# Fitting a nanobody to holo-[acyl-carrier-protein] synthase

This site on holo-[acyl-carrier-protein] synthase, from Tenericutes bacterium ADurb.BinA155, mixes oily side chains with charged ones. A binder must cover the former without burying the latter unpartnered. All structures and outcomes here are model predictions, plausible but untested by experiment.

Target: MAIGCDIVKMSRIKTDPDFVALILSEKEQAIYATRHNKIEFLAGHFAAKEAFLKALGTGLAGAPLKTIEILYQETGAPYIVYNKQQYAVSISHDGEYAMAVVTL

Starting nanobody: QVQLVESGGGLVQAGDSLTLSCAASGRTFEVYSMGWFRQHPGKEREFVASISLRDGRTYYADSVKGRFTISRDDVKNMVYLQMNSLKPEDTAVYYCAALEFSTVYFHYLFFSYWGQGTQVTVSS

A model of the two together, with the target as the first chain:
Amino acid sequence: MAIGCDIVKMSRIKTDPDFVALILSEKEQAIYATRHNKIEFLAGHFAAKEAFLKALGTGLAGAPLKTIEILYQETGAPYIVYNKQQYAVSISHDGEYAMAVVTL
Amino acid sequence: QVQLVESGGGLVQAGDSLTLSCAASGRTFEVYSMGWFRQHPGKEREFVASISLRDGRTYYADSVKGRFTISRDDVKNMVYLQMNSLKPEDTAVYYCAALEFSTVYFHYLFFSYWGQGTQVTVSS
Repeated sequence: MAIGCDIVKMSRIKTDPDFVALILSEKEQAIYATRHNKIEFLAGHFAAKEAFLKALGTGLAGAPLKTIEILYQETGAPYIVYNKQQYAVSISHDGEYAMAVVTL
Repeated sequence: QVQLVESGGGLVQAGDSLTLSCAASGRTFEVYSMGWFRQHPGKEREFVASISLRDGRTYYADSVKGRFTISRDDVKNMVYLQMNSLKPEDTAVYYCAALEFSTVYFHYLFFSYWGQGTQVTVSS
């Protein structure tokens, strides 16, 4: 079992369209458009994708961030979709930070 | 603010080696990683190599693995890029860049500080 985690300071997250498109898939951008706290959403997704890449043990040669999708169950619980497989993720926010933990 | 100054670029022939240097000054305690990007004419800056100032871990673009080596000197706040077995396709402006947070995905939009760039030209 591989585990990855990442913590992100929200002040370093940009909301410019190019930055958003680098991180989020089209599906995720549709969800993002509905959310009130844009920076918090983006920071959580970034942390989750970074954690996923760390668990895989790949760096730049791994998947582009937008191909790792963070989607939501009807309960509001997040999960990862990558290469048609689903993976567990937990995302937390407190103050100026977001963090995520991913298991493979 | 962090200031980055590159040096070591030049004109070389295919197969040659070249070492680039990057000197960092200012608020360098805020930097997590330093790295190198390069820009071919008419293209976006592309990642070349990075090194974490926290644990020394290195990352390389596939196109340079085995040929380029990134290293650091923490006392001098220097980062070096040793480029071996240079090819004409390595011709580009090389930029030193600094990153303020941990990542394993090295896109140029994530980097906060940039040097002026140094030209590397590899003739066939």

Numbering is sequential along each chain, without an antibody scheme. Every mutation is made in the best nanobody so far, the incumbent, and judged against it.

## 1. p.His107Ile

Problem: Claim: p.His107Ile, in CDR3, is predicted to improve on the incumbent. Agree or disagree?

Solution: Disagree; predicted binding is far worse. His107 rests against target Leu22, whereas the variant has no reliable pose. An oily neighbour evidently does not guarantee that branched isoleucine can replace a flat, polar ring.

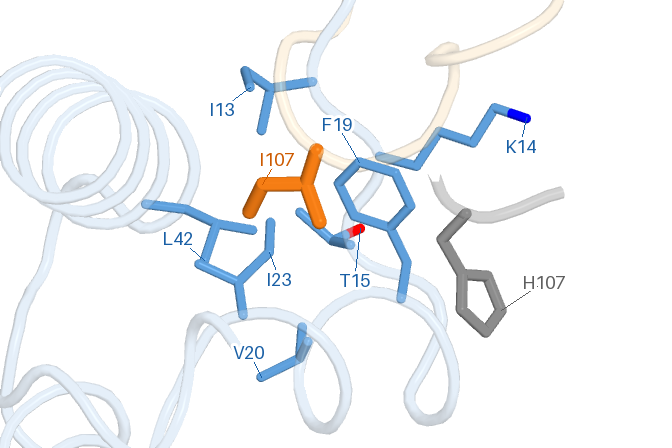
p.His107Ile laid onto the earlier pose near target Phe19 and Ile23, with the old side chain gray, the new one orange and target residues blue. These views use one predicted model apiece and draw its polar contacts as dashes; some don't hold up in repeat predictions, and the text doesn't count them.

## 2. p.Phe110Lys

Problem: Evaluate the effect of p.Phe110Lys, in CDR3, on predicted affinity.

Solution: It drops sharply. Phe110 nestles among target Phe19, Leu22, Phe46 and Leu65. With lysine no convincing complex emerges, probably because this hydrophobic patch cannot compensate a buried charge.

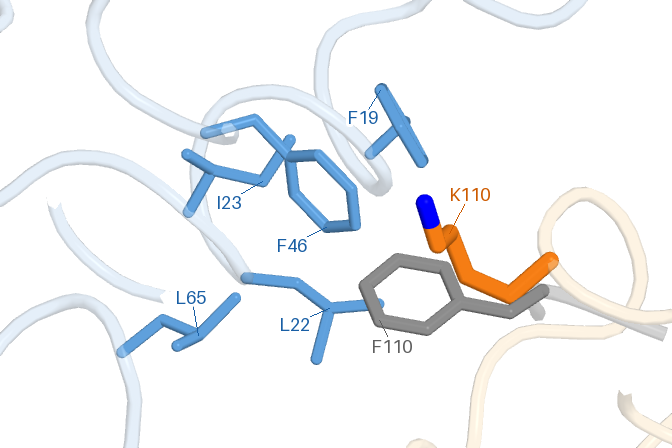
p.Phe110Lys with target Phe19, Leu22, Ile23, Phe46 and Leu65.

## 3. p.Tyr59Phe

Problem: Is modelled binding lower or higher after p.Tyr59Phe, in CDR2?

Solution: Neither; it is essentially the same. Tyr59 has no consistent target contact, while phenylalanine touches target Leu60. Neither that contact nor the lost hydroxyl seems to matter much, and the incumbent stays.

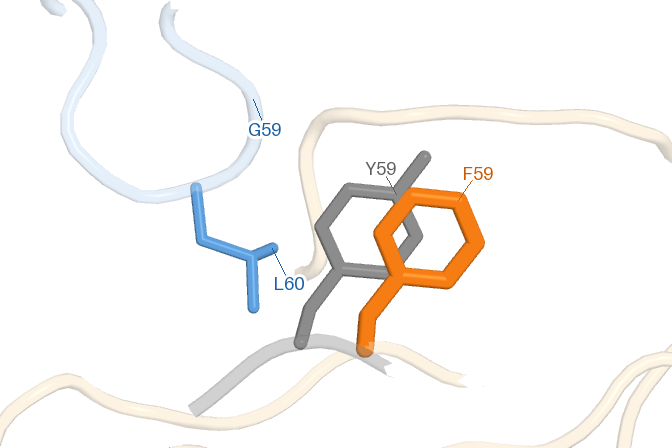
p.Tyr59Phe with target Gly59 and Leu60.

## 4. p.Tyr105Thr

Problem: What would you expect p.Tyr105Thr, in CDR3, to do to binding strength, if anything?

Solution: Probably nothing. Tyr105 lies against target Leu22, Pro64 and Leu65. Threonine keeps only Leu65 but hydrogen-bonds to target Glu50, while binder Val104 loses its backbone bond to target Leu60. Gains and losses may cancel, and the mutation is not kept.

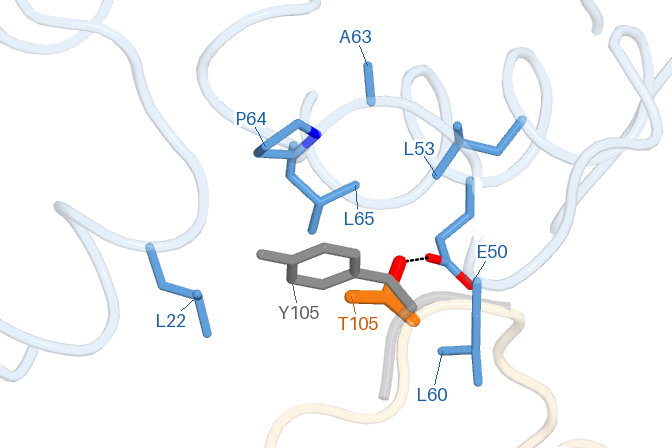
p.Tyr105Thr with target Leu22, Glu50, Pro64 and Leu65.

## 5. p.Glu100Tyr and p.Ser102Arg

Problem: Claim: combining p.Glu100Tyr and p.Ser102Arg in CDR3 improves predicted binding. Agree or disagree?

Solution: Disagree; it is predicted to be worse. Glu100 contacts target Arg12, including through a backbone hydrogen bond, and Ser102 grazes target Asp6, Glu50 and Lys54. The variant's placement is uncertain. Two larger side chains may crowd the site, but neither can be blamed individually.

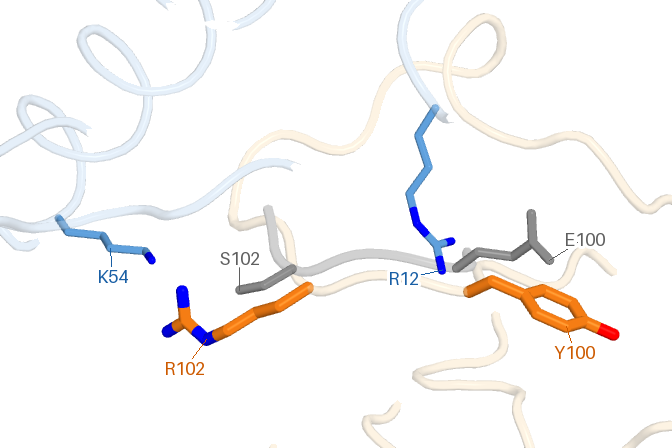
p.Glu100Tyr and p.Ser102Arg with target Arg12 and Lys54.

## 6. p.Val104Ala and p.Phe110Leu

Problem: Evaluate how p.Val104Ala and p.Phe110Leu, both in CDR3, affect computed affinity.

Solution: There is no discernible effect. Ala104 retains valine's backbone bond to target Glu50 and contact with Leu53, but loses target Lys54, Gly59 and the backbone bond to Leu60. Leu110 keeps target Phe19, Leu22 and Phe46 while losing Leu65, and binder Tyr105 gains target Ala63. These smaller hydrophobic residues seem tolerated together, but the incumbent remains.

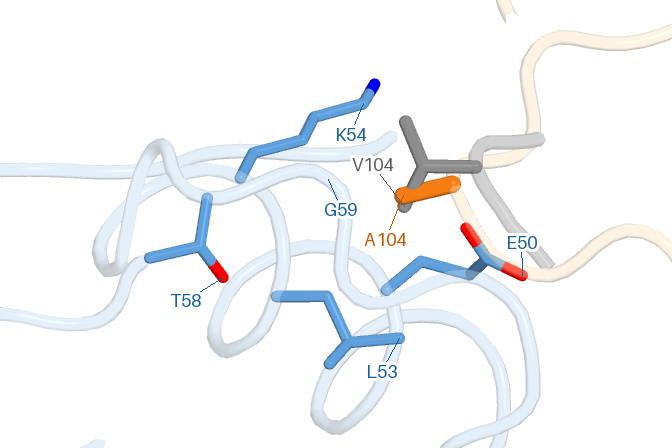
p.Val104Ala with target Glu50, Leu53, Lys54 and Gly59.

## 7. p.Phe101Leu

Problem: Is predicted binding lower or higher after p.Phe101Leu, in CDR3?

Solution: Higher, and this design becomes the incumbent. Like phenylalanine, leucine sits against target Arg12 and Phe46. Elsewhere, binder Glu30 forms a salt bridge with target Arg12, binder Thr103 reaches target Phe46, and binder Phe110 reaches target Ile23. Binder Val104 gives up target Glu50, Leu53 and Lys54. The smaller side chain may let this version of the loop settle more favorably.

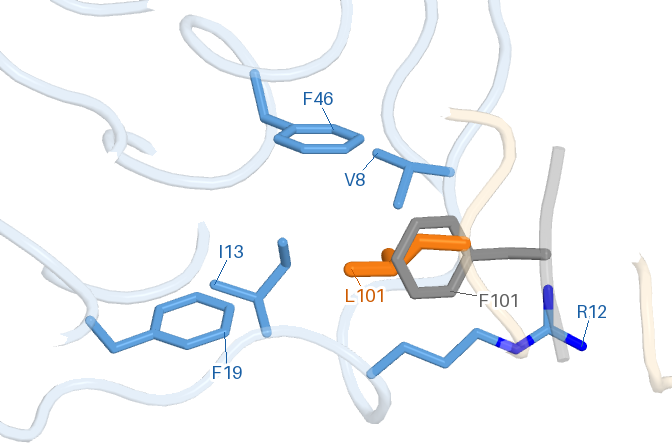
p.Phe101Leu with target Arg12, Ile13, Phe19 and Phe46.

## 8. p.Glu100Leu

Problem: What would you expect p.Glu100Leu, in CDR3, to do to binding strength?

Solution: Probably strengthen it, so the mutation joins Leu101 in the incumbent. Both residues touch target Arg12 and hydrogen-bond to it through their backbone, so the contacts leave the gain unexplained. Glutamate makes no salt bridge here, and leucine may better suit arginine's hydrocarbon stem.

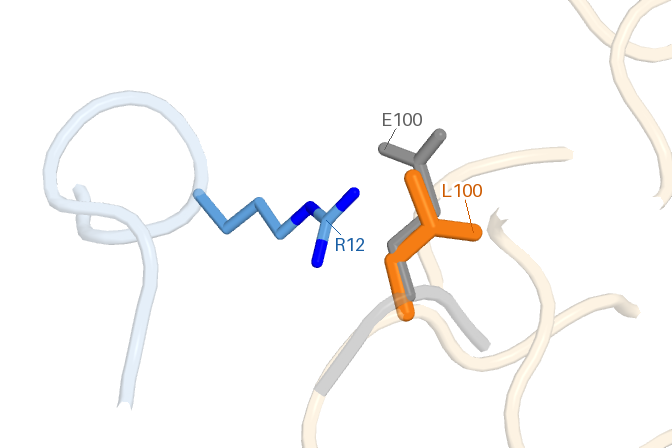
p.Glu100Leu with target Arg12.

## 9. p.Leu101Phe

Problem: Claim: p.Leu101Phe, restoring the original CDR3 residue, is predicted to beat the incumbent. Agree or disagree?

Solution: Disagree; modelled binding is far worse. Position 101 still touches target Arg12 and Phe46. Binder Phe47 and Tyr59 gain target Leu60, and binder Val104 regains its backbone bond to target Glu50. However, binder Thr103 loses target Phe46, and Val104 loses target Ala61. This partly reverses design 7, suggesting that the ring seats this loop less well.

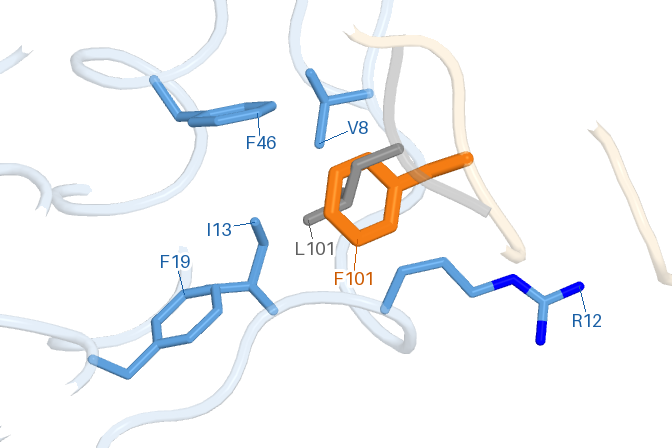
p.Leu101Phe with target Arg12, Ile13, Phe19 and Phe46.

## 10. p.Asp55Gly and p.Leu101Phe

Problem: Evaluate the predicted effect on affinity of p.Asp55Gly, in CDR2, together with p.Leu101Phe.

Solution: Affinity falls steeply. Asp55 has no lasting target contact, Leu101 touches target Arg12 and Phe46, and the variant lacks a dependable pose. Phe101 alone already fares badly, and flexible glycine at 55 provides no rescue.

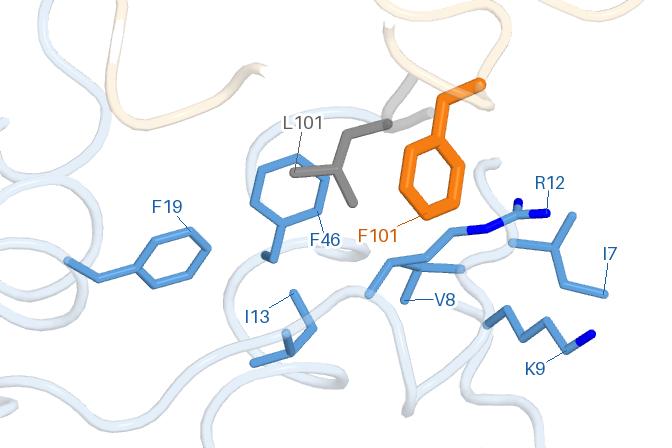
p.Leu101Phe laid onto the earlier pose, with target Arg12, Ile13, Phe19 and Phe46.

## 11. p.Leu99Asn and p.Leu101Phe

Problem: Is modelled binding lower or higher after p.Leu99Asn and p.Leu101Phe, both in CDR3?

Solution: Higher, and the new incumbent carries Asn99, Leu100 and Phe101. Position 101 adds target Ile13 and Phe19 to its contacts with Arg12 and Phe46. Binder Ser102 gains side-chain and backbone hydrogen bonds to target Glu50, and binder Tyr59 meets target Ala61. Binder Leu100 loses its backbone bond to target Arg12, while binder Thr103 and Tyr105 leave target Phe46 and Leu22, respectively.

Only Asn99 distinguishes this design from design 9, so it accounts for the rescue. Neither leucine nor asparagine at 99 steadily touches the target, which suggests that asparagine reshapes the loop to accommodate the ring.

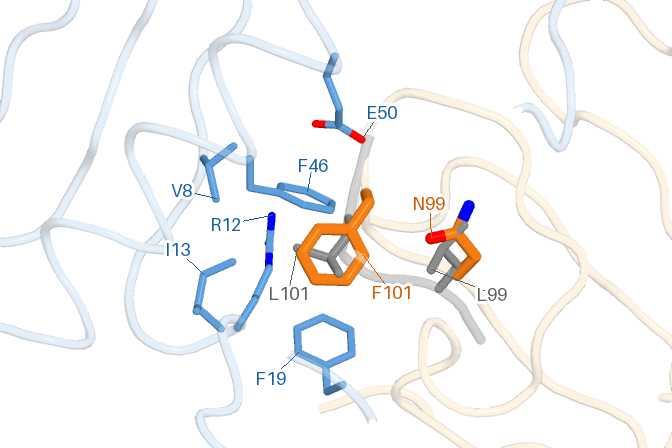
p.Leu99Asn and p.Leu101Phe with target Arg12, Ile13, Phe19, Phe46 and Glu50.

## 12. p.Ser102Asn

Problem: What would you expect p.Ser102Asn, in CDR3, to do to binding strength?

Solution: Probably weaken it greatly. Ser102 now hydrogen-bonds to target Asp6, Glu50 and Lys54, whereas the asparagine variant cannot be placed with confidence. A small hydroxyl likely fits this charged cluster where a larger amide does not, consistent with the setback involving arginine in design 5.

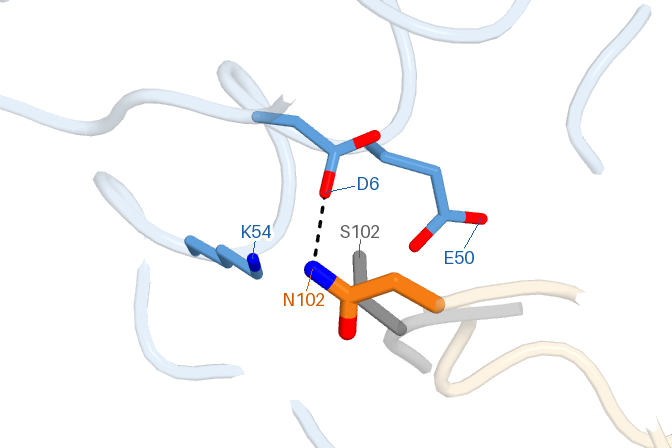
p.Ser102Asn with target Asp6, Glu50 and Lys54.

## 13. p.Val104Ile and p.Phe110Trp

Problem: Claim: p.Val104Ile with p.Phe110Trp, both in CDR3, improves predicted binding. Agree or disagree?

Solution: Disagree; the prediction is much worse. Val104 touches target Ala61 and shares a backbone hydrogen bond with target Gly62, but isoleucine only brushes Gly62. Trp110 keeps phenylalanine's contacts with target Phe19, Leu22, Ile23, Phe46 and Leu65, while binder Phe101 loses target Ile13. Extra bulk may unseat the loop, though either mutation could be responsible.

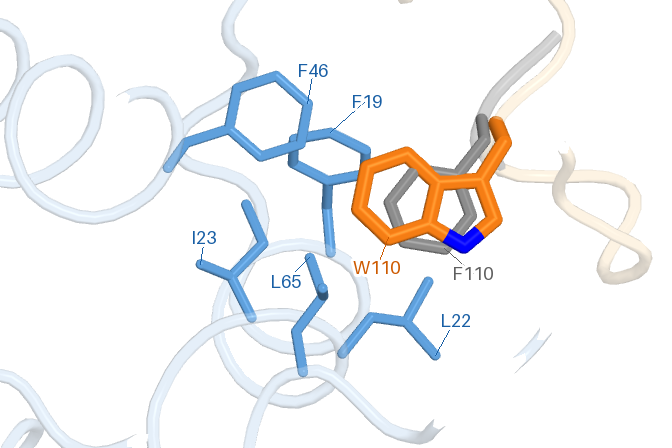
p.Phe110Trp with target Phe19, Leu22, Ile23, Phe46 and Leu65.

## 14. p.Phe111Leu

Problem: Evaluate the effect of p.Phe111Leu, in CDR3, on computed affinity.

Solution: It decreases greatly. Phe111 merely skims target Lys14, and leucine makes no stable contact, yet the pose shifts. Binder Tyr32 engages target Arg12 as binder Glu30 and Leu100 let go of it. Binder Val104 gains target Leu53, and binder Tyr59 loses target Ala61. The ring may support the loop from within.

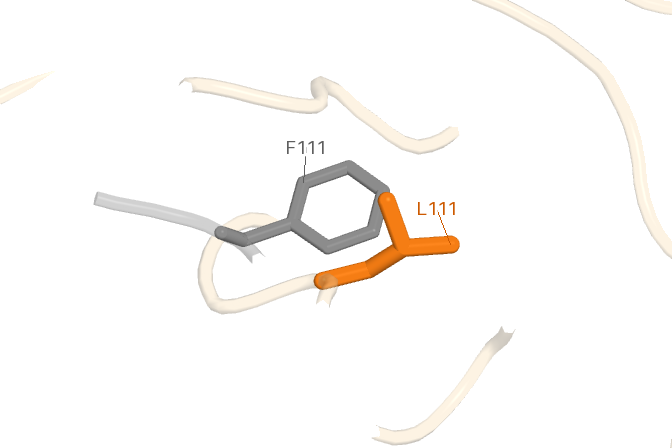
p.Phe111Leu, with no target residue near enough to draw.

## 15. p.Phe101Val and p.Thr103Lys

Problem: Is predicted binding lower or higher after p.Phe101Val and p.Thr103Lys, both in CDR3?

Solution: Far lower. Phe101 spans target Arg12, Ile13, Phe19 and Phe46, and Thr103 hydrogen-bonds to target Glu50 through both backbone and side chain. The variant yields no trustworthy pose. Valine may be too short, or lysine too long despite its complementary charge; this pairing cannot tell us which.

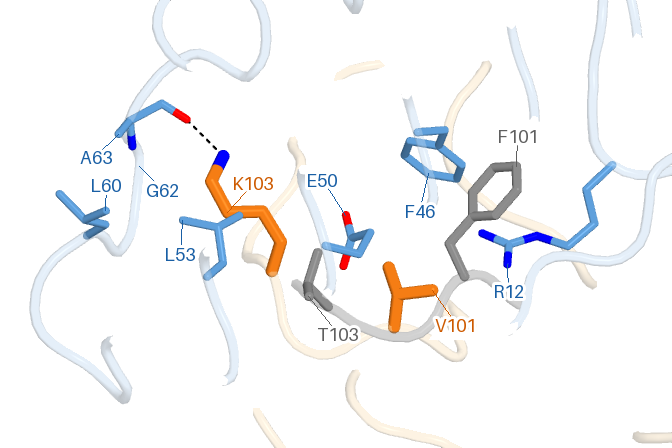
p.Phe101Val and p.Thr103Lys with target Arg12, Phe46 and Glu50.

## 16. p.Tyr59Pro and p.Tyr105Arg

Problem: What would you expect from p.Tyr59Pro, in CDR2, together with p.Tyr105Arg, in CDR3?

Solution: Probably weaker binding. Proline loses Tyr59's contact with target Ala61. Arg105 keeps target Leu65 and replaces tyrosine's hydrogen bond to target Glu50 with a salt bridge, but loses target Phe46. Binder Phe101 also loses target Phe19, and binder Val104 its backbone bond to target Gly62. The salt bridge apparently cannot offset these losses, which cannot be assigned to either mutation alone.

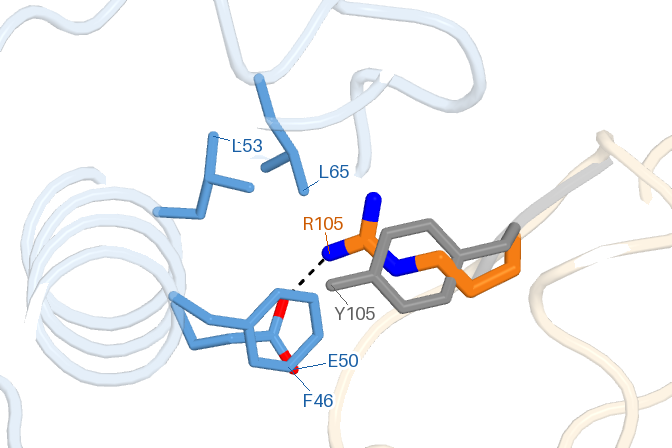
p.Tyr105Arg with target Phe46, Glu50, Leu53 and Leu65.

## The resulting nanobody

Design 11 is the overall best, differing from the start by p.Leu99Asn and p.Glu100Leu. It is predicted to bind far better than the starting nanobody, with moderate confidence in the modelled interface.

Final sequence: QVQLVESGGGLVQAGDSLTLSCAASGRTFEVYSMGWFRQHPGKEREFVASISLRDGRTYYADSVKGRFTISRDDVKNMVYLQMNSLKPEDTAVYYCAANLFSTVYFHYLFFSYWGQGTQVTVSS

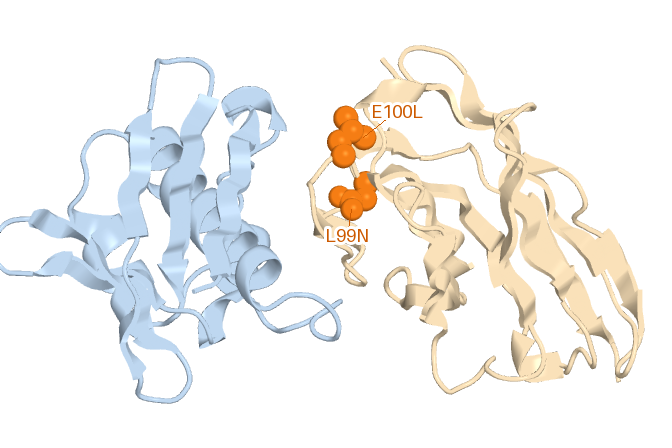
The whole final complex, with the target pale blue, the binder pale orange and side chains that differ from the start as orange spheres.

## What this target wants

The predictions favor a CDR3 that covers the oily patch while offering hydroxyls to the charged cluster. Binder Phe101 and Phe110 share target Phe19 and Phe46, with binder His107 and Leu109 against target Leu22. Position 110 appears to need a hydrophobic residue. At 101, leucine is favored alongside Leu99, but phenylalanine with Asn99 does better still.

Binder Ser102, Thr103 and Tyr105 hydrogen-bond to target Glu50, with the small serine also reaching target Asp6 and Lys54. Target Arg12 takes packing from binder Leu100 and a salt bridge from binder Glu30, while binder Val104 and Phe106 lie along target Ala61 and Gly62.

The predictions disfavor lysine at binder position 110, isoleucine at 107, enlarging Ser102, and enlarging 104 and 110 together. They also favor keeping Asn99 and Phe111, which scarcely meet the target but may shape the loop that does.